Scientist: The target is a bacterial transposase IS116/IS110/IS902 C-terminal domain-containing protein, possibly just one domain of it.

Target sequence: MANNHDPVSYALLQTIHGVGKILALIILYEIENIRRFASVQDFVSYSRLVKCAKESNGKKCGSGGSKIGNAHLKWAFSEAAVFFLNGNEPAKKYLDRLTKKHGKSKALSILAHKLGRAVYFMLKNKEAFDQNKFLNL

Starting nanobody, numbered sequentially along the chain: QVQLAETGGGLVQPGGARTLSCAASESILSFRSVGWYRQAPGKPRELVAEIFRSGITEYGDSLKGRFTISRDNAANTVNLQMNNLAPEDTALYYCNAADTSDSSDKDYWGQGTQVTVSS

Predicted starting complex, target first:
Amino acid sequence: MANNHDPVSYALLQTIHGVGKILALIILYEIENIRRFASVQDFVSYSRLVKCAKESNGKKCGSGGSKIGNAHLKWAFSEAAVFFLNGNEPAKKYLDRLTKKHGKSKALSILAHKLGRAVYFMLKNKEAFDQNKFLNL
Amino acid sequence: QVQLAETGGGLVQPGGARTLSCAASESILSFRSVGWYRQAPGKPRELVAEIFRSGITEYGDSLKGRFTISRDNAANTVNLQMNNLAPEDTALYYCNAADTSDSSDKDYWGQGTQVTVSS
């Protein structure tokens, strides 16, 4: 019933290496309608893929950014990042560069954040995932 | 500078049909999507129809079935065929071109063309 609501977006999500039927359904269920997000920044914040700066000026940013967002989307993009690497040598090379600079845990967060951004644009633009563009190849 | 020019508005009788056309100063395939919005007096602007670069189309919730969006890439136009028009379809119809990327999220709007359905 839920996937009949937006079969186009369901198919688009599955063009990401490692994103299958189950993960695509979870992502779609939690997004509902991509139009509800005015910007990529709003989407990645809702998905808890970024941290709000603490105490930058008291009114701009709640310290509870993780409580405001969607923990299921955070989980889904973290899983997508892990599955994206499986059997994907260009992605592994990208992650290796990030790991050298930031350490493994932060490197995976960065990859998950980048996938979240890609999902926003894919769904907003109604376009399939382009791995070469994503990895700057 | 992007320019969008709407044509095809005017007065129409209930049950009638009308085709709106939007001509763009740049290739319509350079945008994420090109589409039509409308605004009746005292109401918010609402999506009527949108055609994406991929060819995928989207329609406003209550408008599907009576309205059809299409594009002519060679003529660089996006057309809205409106059938079985009713007084509630009276509005100013705007062409919109949207571009969404990492560096910018820009919308371009035409001046609008009035469609008036007389009772």
């Amino acid at each position: 019933m839920a996937n009949n609501h937006d079969p186009v977006s369901y198919a688009l999500l599955q063009t990401i290496h490692g994103v299958g039927k189950i993960l695509a359904l979870i992502i779609l269920y939690e997004i509902e309608n991509i139009r509800r997000f005015a910007s990529v920044q709003d989407f990645v914040s809702y998905s808890r893929l970024v941290k709000c700066a603490k105490e930058s000026n008291g009114k701009k940013c709640g310290s509870g950014g993780s409580k405001i967002g969607n923990a299921h989307l955070k989980w889904a993009f973290s899983e997508a990042a892990v599955f994206f690497l499986n059997g994907n040598e260009p992605a592994k090379k990208y992650l290796d560069r990030l790991t050298k600079k930031h350490g493994k845990s932060k490197a995976l967060s960065i990859l998950a954040h980048k996938l979240g951004r890609a999902v926003y644009f894919m769904l907003k633009n109604k376009e399939a995932f382009d791995q070469n563009k994503f990895l700057n190849l | 500078q992007v320019q969008l020019a709407e044509t095809g508005g005017g007065l129409v009788q209930p049950g009638g049909a009308r085709t709106l056309s939007c001509a763009a100063s740049e290739s319509i395939l350079s945008f994420r999507s090109v589409g039509w919005y409308r605004q009746a007096p005292g109401k918010p602007r609402e999506l009527v129809a949108e055609i994406f670069r991929s060819g995928i189309t989207e329609y406003g919730d209550s408008l599907k079935g009576r309205f059809t969006i299409s594009r002519d890439n060679a003529a660089n136009t996006v057309n809205l065929q409106m059938n079985n028009l009713a007084p509630e379809d009276t509005a100013l119809y705007y062409c919109n071109a949207a571009d969404t990327s990492d560096s910018s999220d820009k919308d371009y709007w035409g001046q609008g063309t009035q469609v008036t359905v007389s009772s």

Colleague: All structures and outcomes here are computed rather than measured, with each effect drawn from comparing predicted interfaces.

Scientist: The first candidate has T100Q and D102M in the nanobody's CDR3. Thr100 rests against the target's Phe121, and Asp102 forms a salt bridge with target Arg117. Is this a predicted gain in affinity?

Colleague: No, predicted affinity falls sharply, and no reliable binding arrangement emerges. Methionine cannot form the salt bridge, and glutamine may fit poorly where compact threonine sits, but either could be responsible. The starting design remains the template, our best so far.

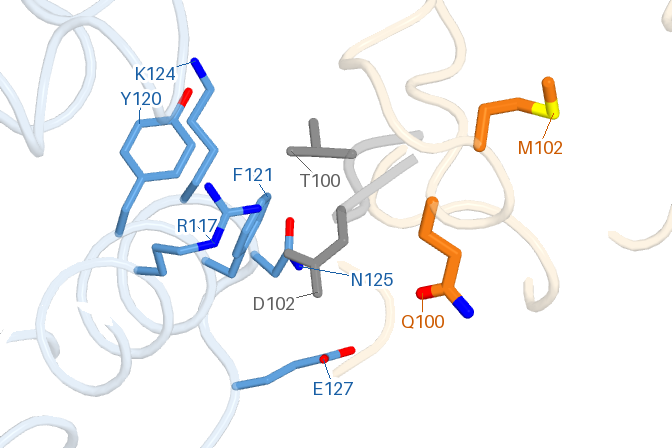
T100Q and D102M are overlaid near target Arg117 and Phe121, with old side chains gray, new ones orange and target residues blue. Only one of the repeated predictions is pictured each time, with dashes for its possible hydrogen bonds; some don't hold up in repeat predictions, and the text doesn't count them.

Scientist: Take S101T with D102E. Ser101 only grazes target Phe121, and Asp102 pairs with Arg117. Would these be worth keeping for binding?

Colleague: Yes, predicted binding improves, and this becomes the template. Glu102 keeps the salt bridge, while Thr101 still just brushes Phe121. The gains appear nearby: binder Thr100 now also packs against target Lys124 and hydrogen-bonds to Asn125, and binder Asp105 forms a salt bridge with Lys124. A longer acid or a branched neighbor may let the loop settle better against this helix.

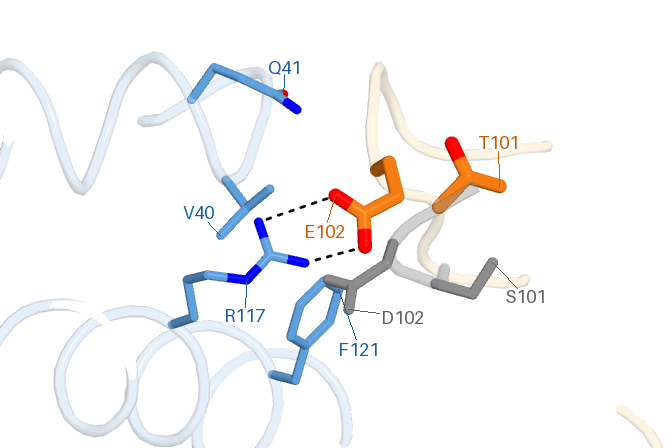
S101T and D102E are overlaid near target Arg117 and Phe121.

Scientist: Next come S54D and T100S. Ser54, in CDR2, hydrogen-bonds to the backbone of target Lys126, and Thr100 touches Phe121, Lys124 and Asn125. Is this candidate expected to bind worse?

Colleague: Yes, much worse, with no dependable placement on the target. Serine at 100 keeps the hydroxyl but loses a methyl group that probably helps packing. Aspartate at 54 cannot donate a side-chain hydrogen bond as serine can. Both are plausible costs, and the template stays.

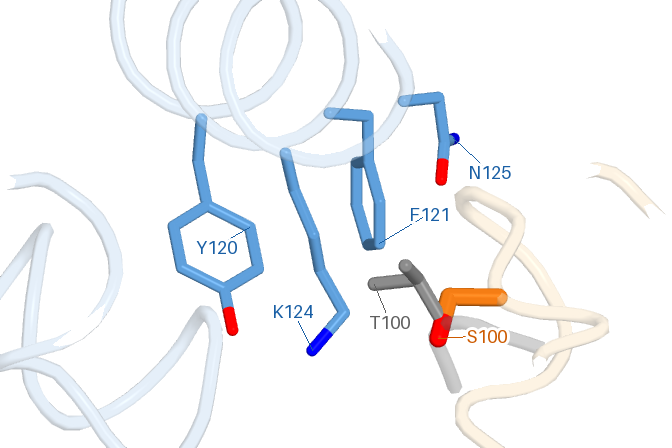
T100S is shown beside target Phe121, Lys124 and Asn125.

Scientist: What about T100W and E102N? Thr100 lies against that same helix, and Glu102 pairs with target Arg117. Do they raise predicted affinity?

Colleague: No, they lower it greatly, and the candidate finds no convincing pose. Tryptophan may be too bulky for the space threonine fills, while asparagine has no charge to offer Arg117. Neither is kept.

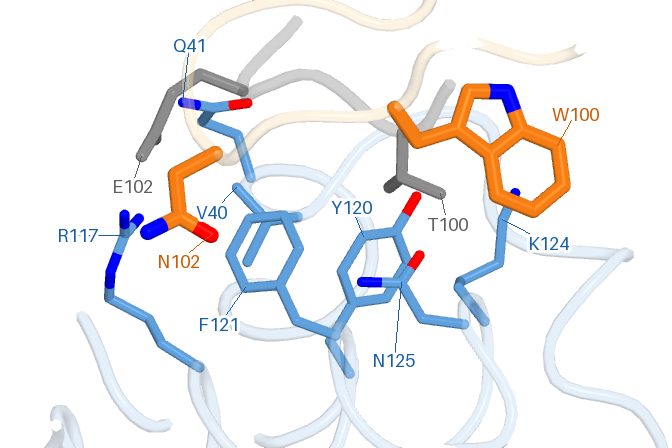
T100W and E102N are overlaid near target Arg117, Phe121 and Lys124.

Scientist: Consider I56G with T100A. Ile56, in CDR2, packs against target Val8 and Lys126, while Thr100 provides packing and the hydrogen bond to Asn125. Would binding benefit from adopting them?

Colleague: No, predicted binding declines steeply, and where the nanobody sits becomes uncertain. Glycine removes a hydrophobic side chain altogether, and alanine loses threonine's hydroxyl and some of its bulk. Stripping contact surface from both loops probably explains it. The template is unchanged.

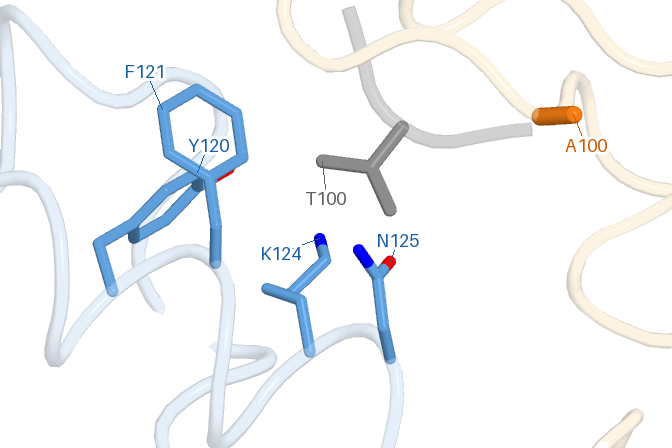
T100A is overlaid near target Phe121, Lys124 and Asn125.

Scientist: Now T100H and E102L, again replacing the threonine against target Phe121, Lys124 and Asn125, and the acid paired with Arg117. Is this candidate predicted to bind less well?

Colleague: Yes, less well, so the template holds. The nanobody does still dock. His100 packs on Lys124 and makes a backbone hydrogen bond to Asn125, but loses Phe121. Leu102 lies against Arg117 and Phe121 without a salt bridge.

Elsewhere, binder Asp105 loses its pairing with Lys124. Binder Arg32 leaves the like-charged Lys124 and takes over target Glu127 from binder Arg53. So docking can survive without Thr100 or an acid at 102, but the new packing apparently does not repay the lost charge pairs.

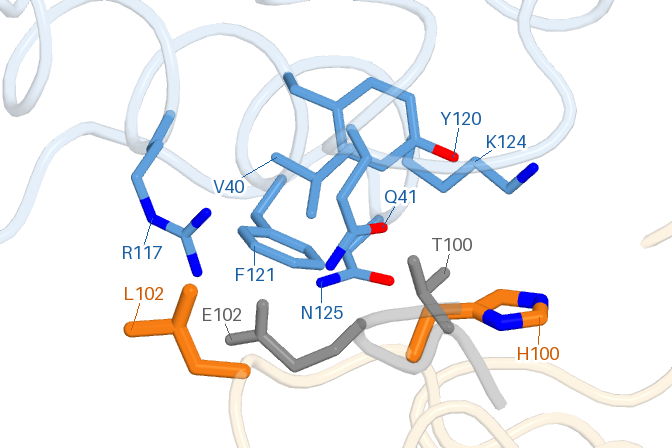
T100H and E102L are shown with target Arg117, Phe121, Lys124 and Asn125.

Scientist: In CDR2, take I56T and E58S. Ile56 contacts target Val8 and Lys126. Glu58 forms salt bridges with Arg35 and Lys126, and packs against that lysine too. Is there a computed gain in affinity?

Colleague: No, there is a large loss, with no trustworthy pose, and both are dropped. Threonine is branched like isoleucine but smaller and more polar, and serine gives up the negative charge. Together they probably loosen the hold on Lys126, which offers both a greasy stem and a charged tip.

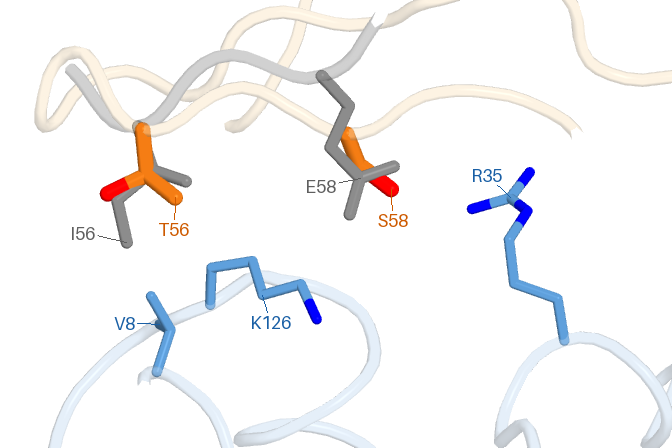
I56T and E58S are shown beside target Val8, Arg35 and Lys126.

Scientist: How about R32N with E58R? Arg32, in CDR1, packs on target Asn125 and lies near the similarly charged Lys124. Glu58 pairs with Arg35 and Lys126. Would these be worth keeping?

Colleague: No, modelled binding drops heavily, and no clear arrangement is found. Arginine at 58 would face positive residues, likely turning attraction into repulsion. Any relief from removing the charge at 32 is hidden in this pairing. We stay with the template.

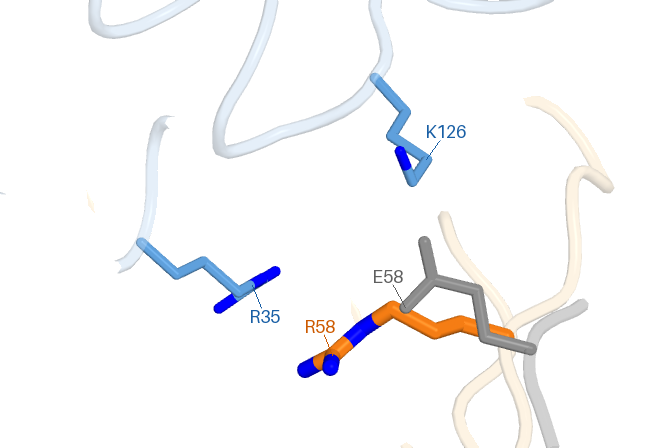
E58R is shown with target Arg35 and Lys126.

Scientist: Back in CDR3, there are D99R and S104G. Asp99 has no consistent contact with the target, and Ser104 just skims target Ala38. Should we expect worse binding?

Colleague: No, predicted binding is far better, and this becomes the template, carrying Thr101 and Glu102 along. Arg99 has no lasting target contact either, and Gly104 only brushes Ala38 and Ser39, so the contacts don't explain the gain. Glycine permits backbone angles that serine disfavors, and reversing the charge at 99 could alter interactions within an acidic loop. Either might help CDR3 take a suitable shape, but that is conjecture.

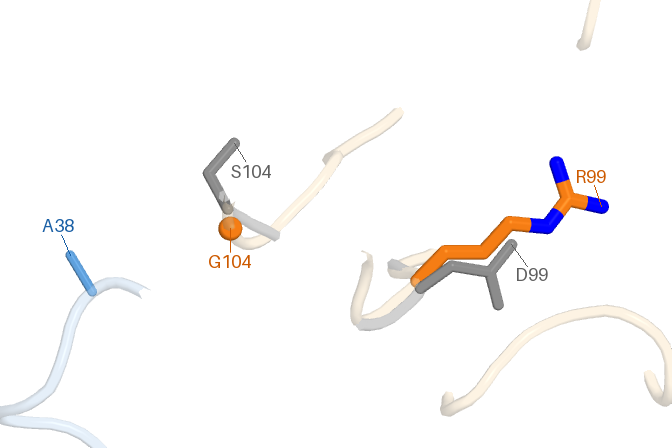
D99R and S104G are shown with target Ala38.

Scientist: Then R53Q and T101V. Arg53, in CDR2, forms a salt bridge with target Glu127, and Thr101 lightly touches Phe121. Do these increase predicted affinity?

Colleague: No, they reduce it, and neither is adopted. Gln53 makes no stable contact with the target, Val101 still only grazes Phe121, and binder Thr100 loses its hydrogen bond to Asn125. The missing salt bridge is a likely cost, though swapping the hydroxyl at 101 for a methyl may also disturb its neighbor.

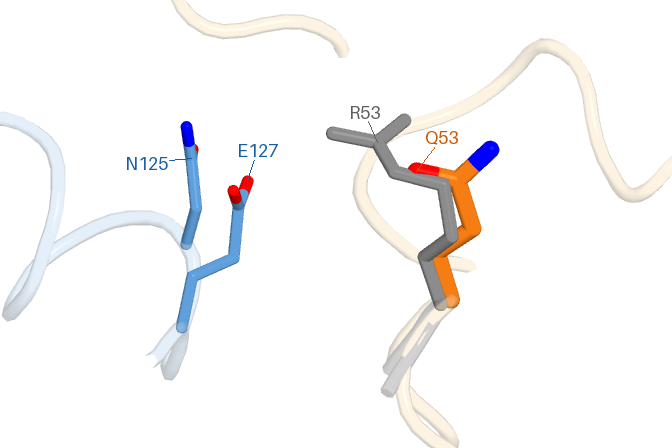
R53Q is shown near target Asn125 and Glu127.

Scientist: Suppose we make S54N and D105S. Ser54 bonds to the backbone of target Lys126, and Asp105 pairs with Lys124. Would they earn a place for binding?

Colleague: No, predicted binding is much weaker, without a credible pose, so the template stands. Asparagine can donate a hydrogen bond, but its larger side chain may not fit so close to the target backbone. Serine at 105 also leaves Lys124 without that acidic partner.

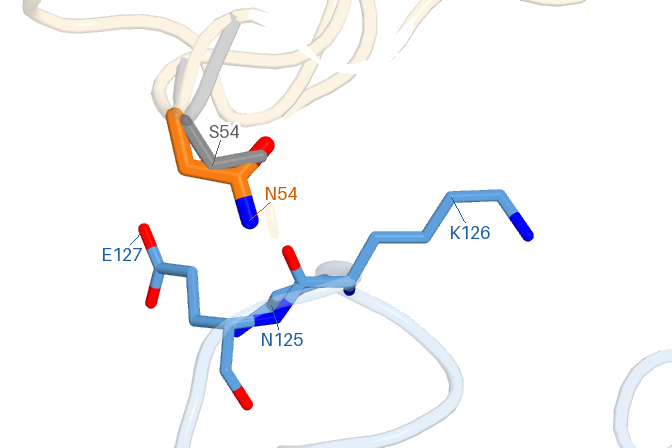
S54N is overlaid near target Asn125, Lys126 and Glu127.

Scientist: Another candidate combines F52D and T101V. Phe52, in CDR2, lies against target Asn125 and Lys126, while Thr101 makes only glancing contact with Phe121. Is it predicted to bind worse?

Colleague: Yes, far worse, with no settled position on the target, and it is set aside. The other candidate with Val101 still docks, which points toward Asp52, although neither replacement appears alone. A small acid probably cannot replace the broad packing face of the ring, even with a lysine nearby.

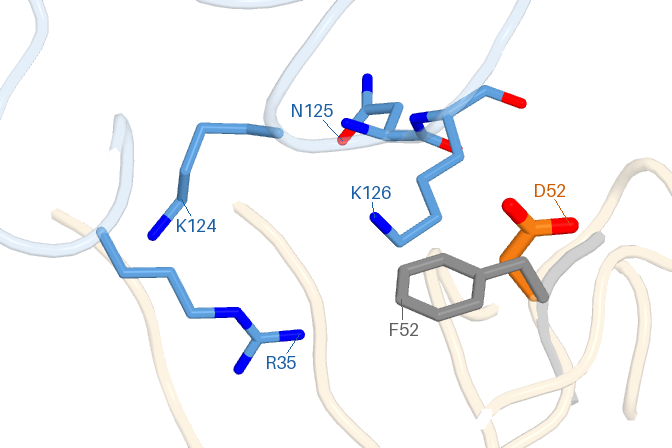
F52D is overlaid near target Arg35, Asn125 and Lys126.

Scientist: What of R32Y and E50W? In this template, Arg32 packs on target Asn125 and sits near the positive Arg35 and Lys124. Glu50, in CDR2, forms a salt bridge with Arg35. Does computed affinity go up?

Colleague: No, it goes down a long way, and the docking is unreliable. Aromatic rings can stack against arginine, but these may crowd the site, and tryptophan removes a charge partner of Arg35. The template keeps both original residues.

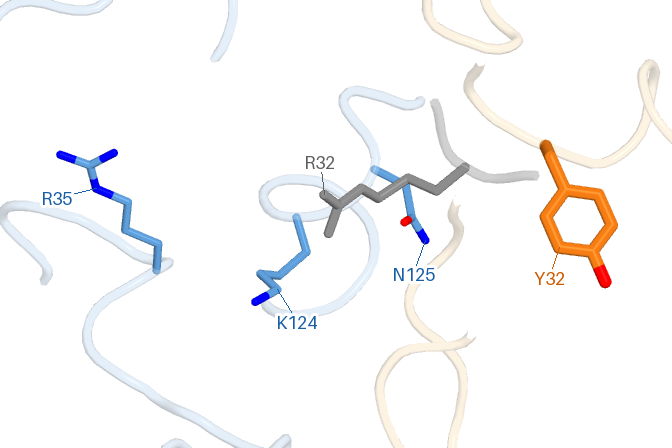
R32Y is shown with target Arg35, Lys124 and Asn125.

Scientist: Take R32L with S54W. Arg32 rests on target Asn125 amid those positive charges, and Ser54 bonds to the Lys126 backbone. Are these worth adopting for binding?

Colleague: No, predicted binding suffers badly, and no firm pose appears. Aspartate, asparagine and tryptophan at 54 all accompany large losses, consistent with a tight spot suited to a small hydroxyl. Each comes with another replacement, though, and Arg32 may contribute useful packing despite its charge. The template remains.

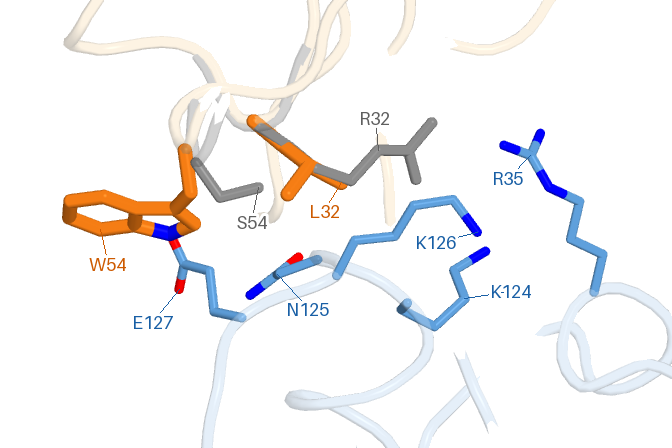
R32L and S54W are overlaid near target Lys124, Asn125 and Lys126.

Scientist: And R53D with E58D? Arg53 pairs with target Glu127, and Glu58 with Arg35 and Lys126. Is weaker binding expected?

Colleague: Yes, much weaker, with no well-defined placement, so neither is kept. Asp53 would put a negative charge near Glu127. Asp58 keeps its charge but is shorter, and may fail to reach its partners.

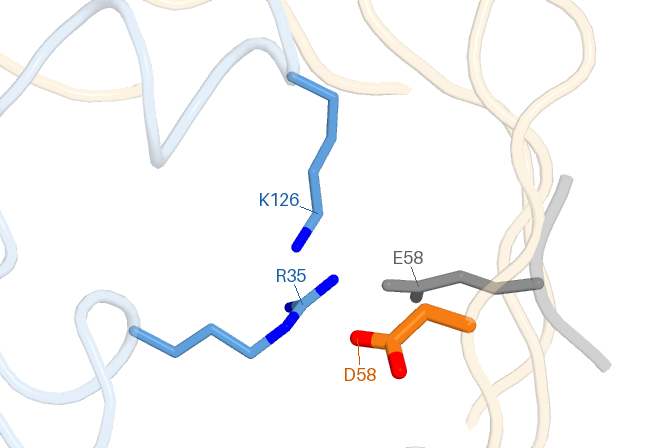
E58D is shown beside target Arg35 and Lys126.

Scientist: Which design comes out best overall, and what does this target want?

Colleague: The best carries D99R, S101T, D102E and S104G. It is predicted to bind far better than the start, with moderate confidence in its interface.

Its sequence is: QVQLAETGGGLVQPGGARTLSCAASESILSFRSVGWYRQAPGKPRELVAEIFRSGITEYGDSLKGRFTISRDNAANTVNLQMNNLAPEDTALYYCNAARTTESGDKDYWGQGTQVTVSS

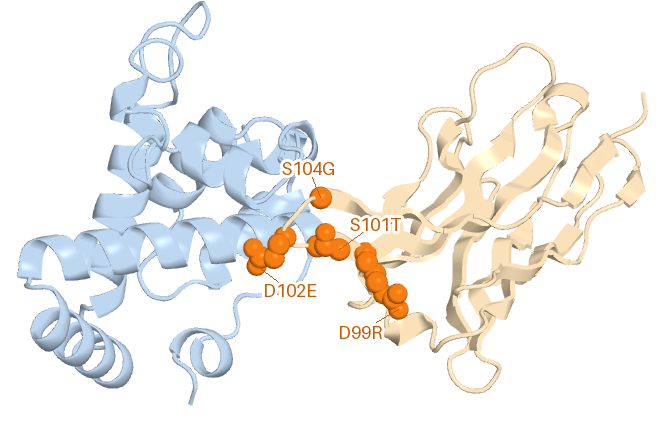
The final complex shows the target in pale blue, the binder in pale orange and the changed side chains as orange spheres.

Colleague: The predictions favor acids facing this largely positive surface: binder Glu50 at target Arg35, Glu58 at Arg35 and Lys126, Glu102 at Arg117, and Asp105 at Lys124. Target Glu127 calls for a positive partner, supplied by Arg53.

Among these charges, they favor hydrophobic packing from binder Phe52 and Ile56 around target Lys126, a small hydrogen-bond donor at 54, and compact Thr100 against Phe121, Lys124 and Asn125. Arg32 stays against Asn125 despite its positive neighbors. Arg99 and Gly104 are favored together, as is Thr101 with Glu102, possibly through loop shape.

They disfavor neutralizing or reversing the paired charges, trimming the hydrophobic side chains, enlarging 54, or moving away from threonine at 100. Because every replacement comes with a partner, each single-position preference remains an inference.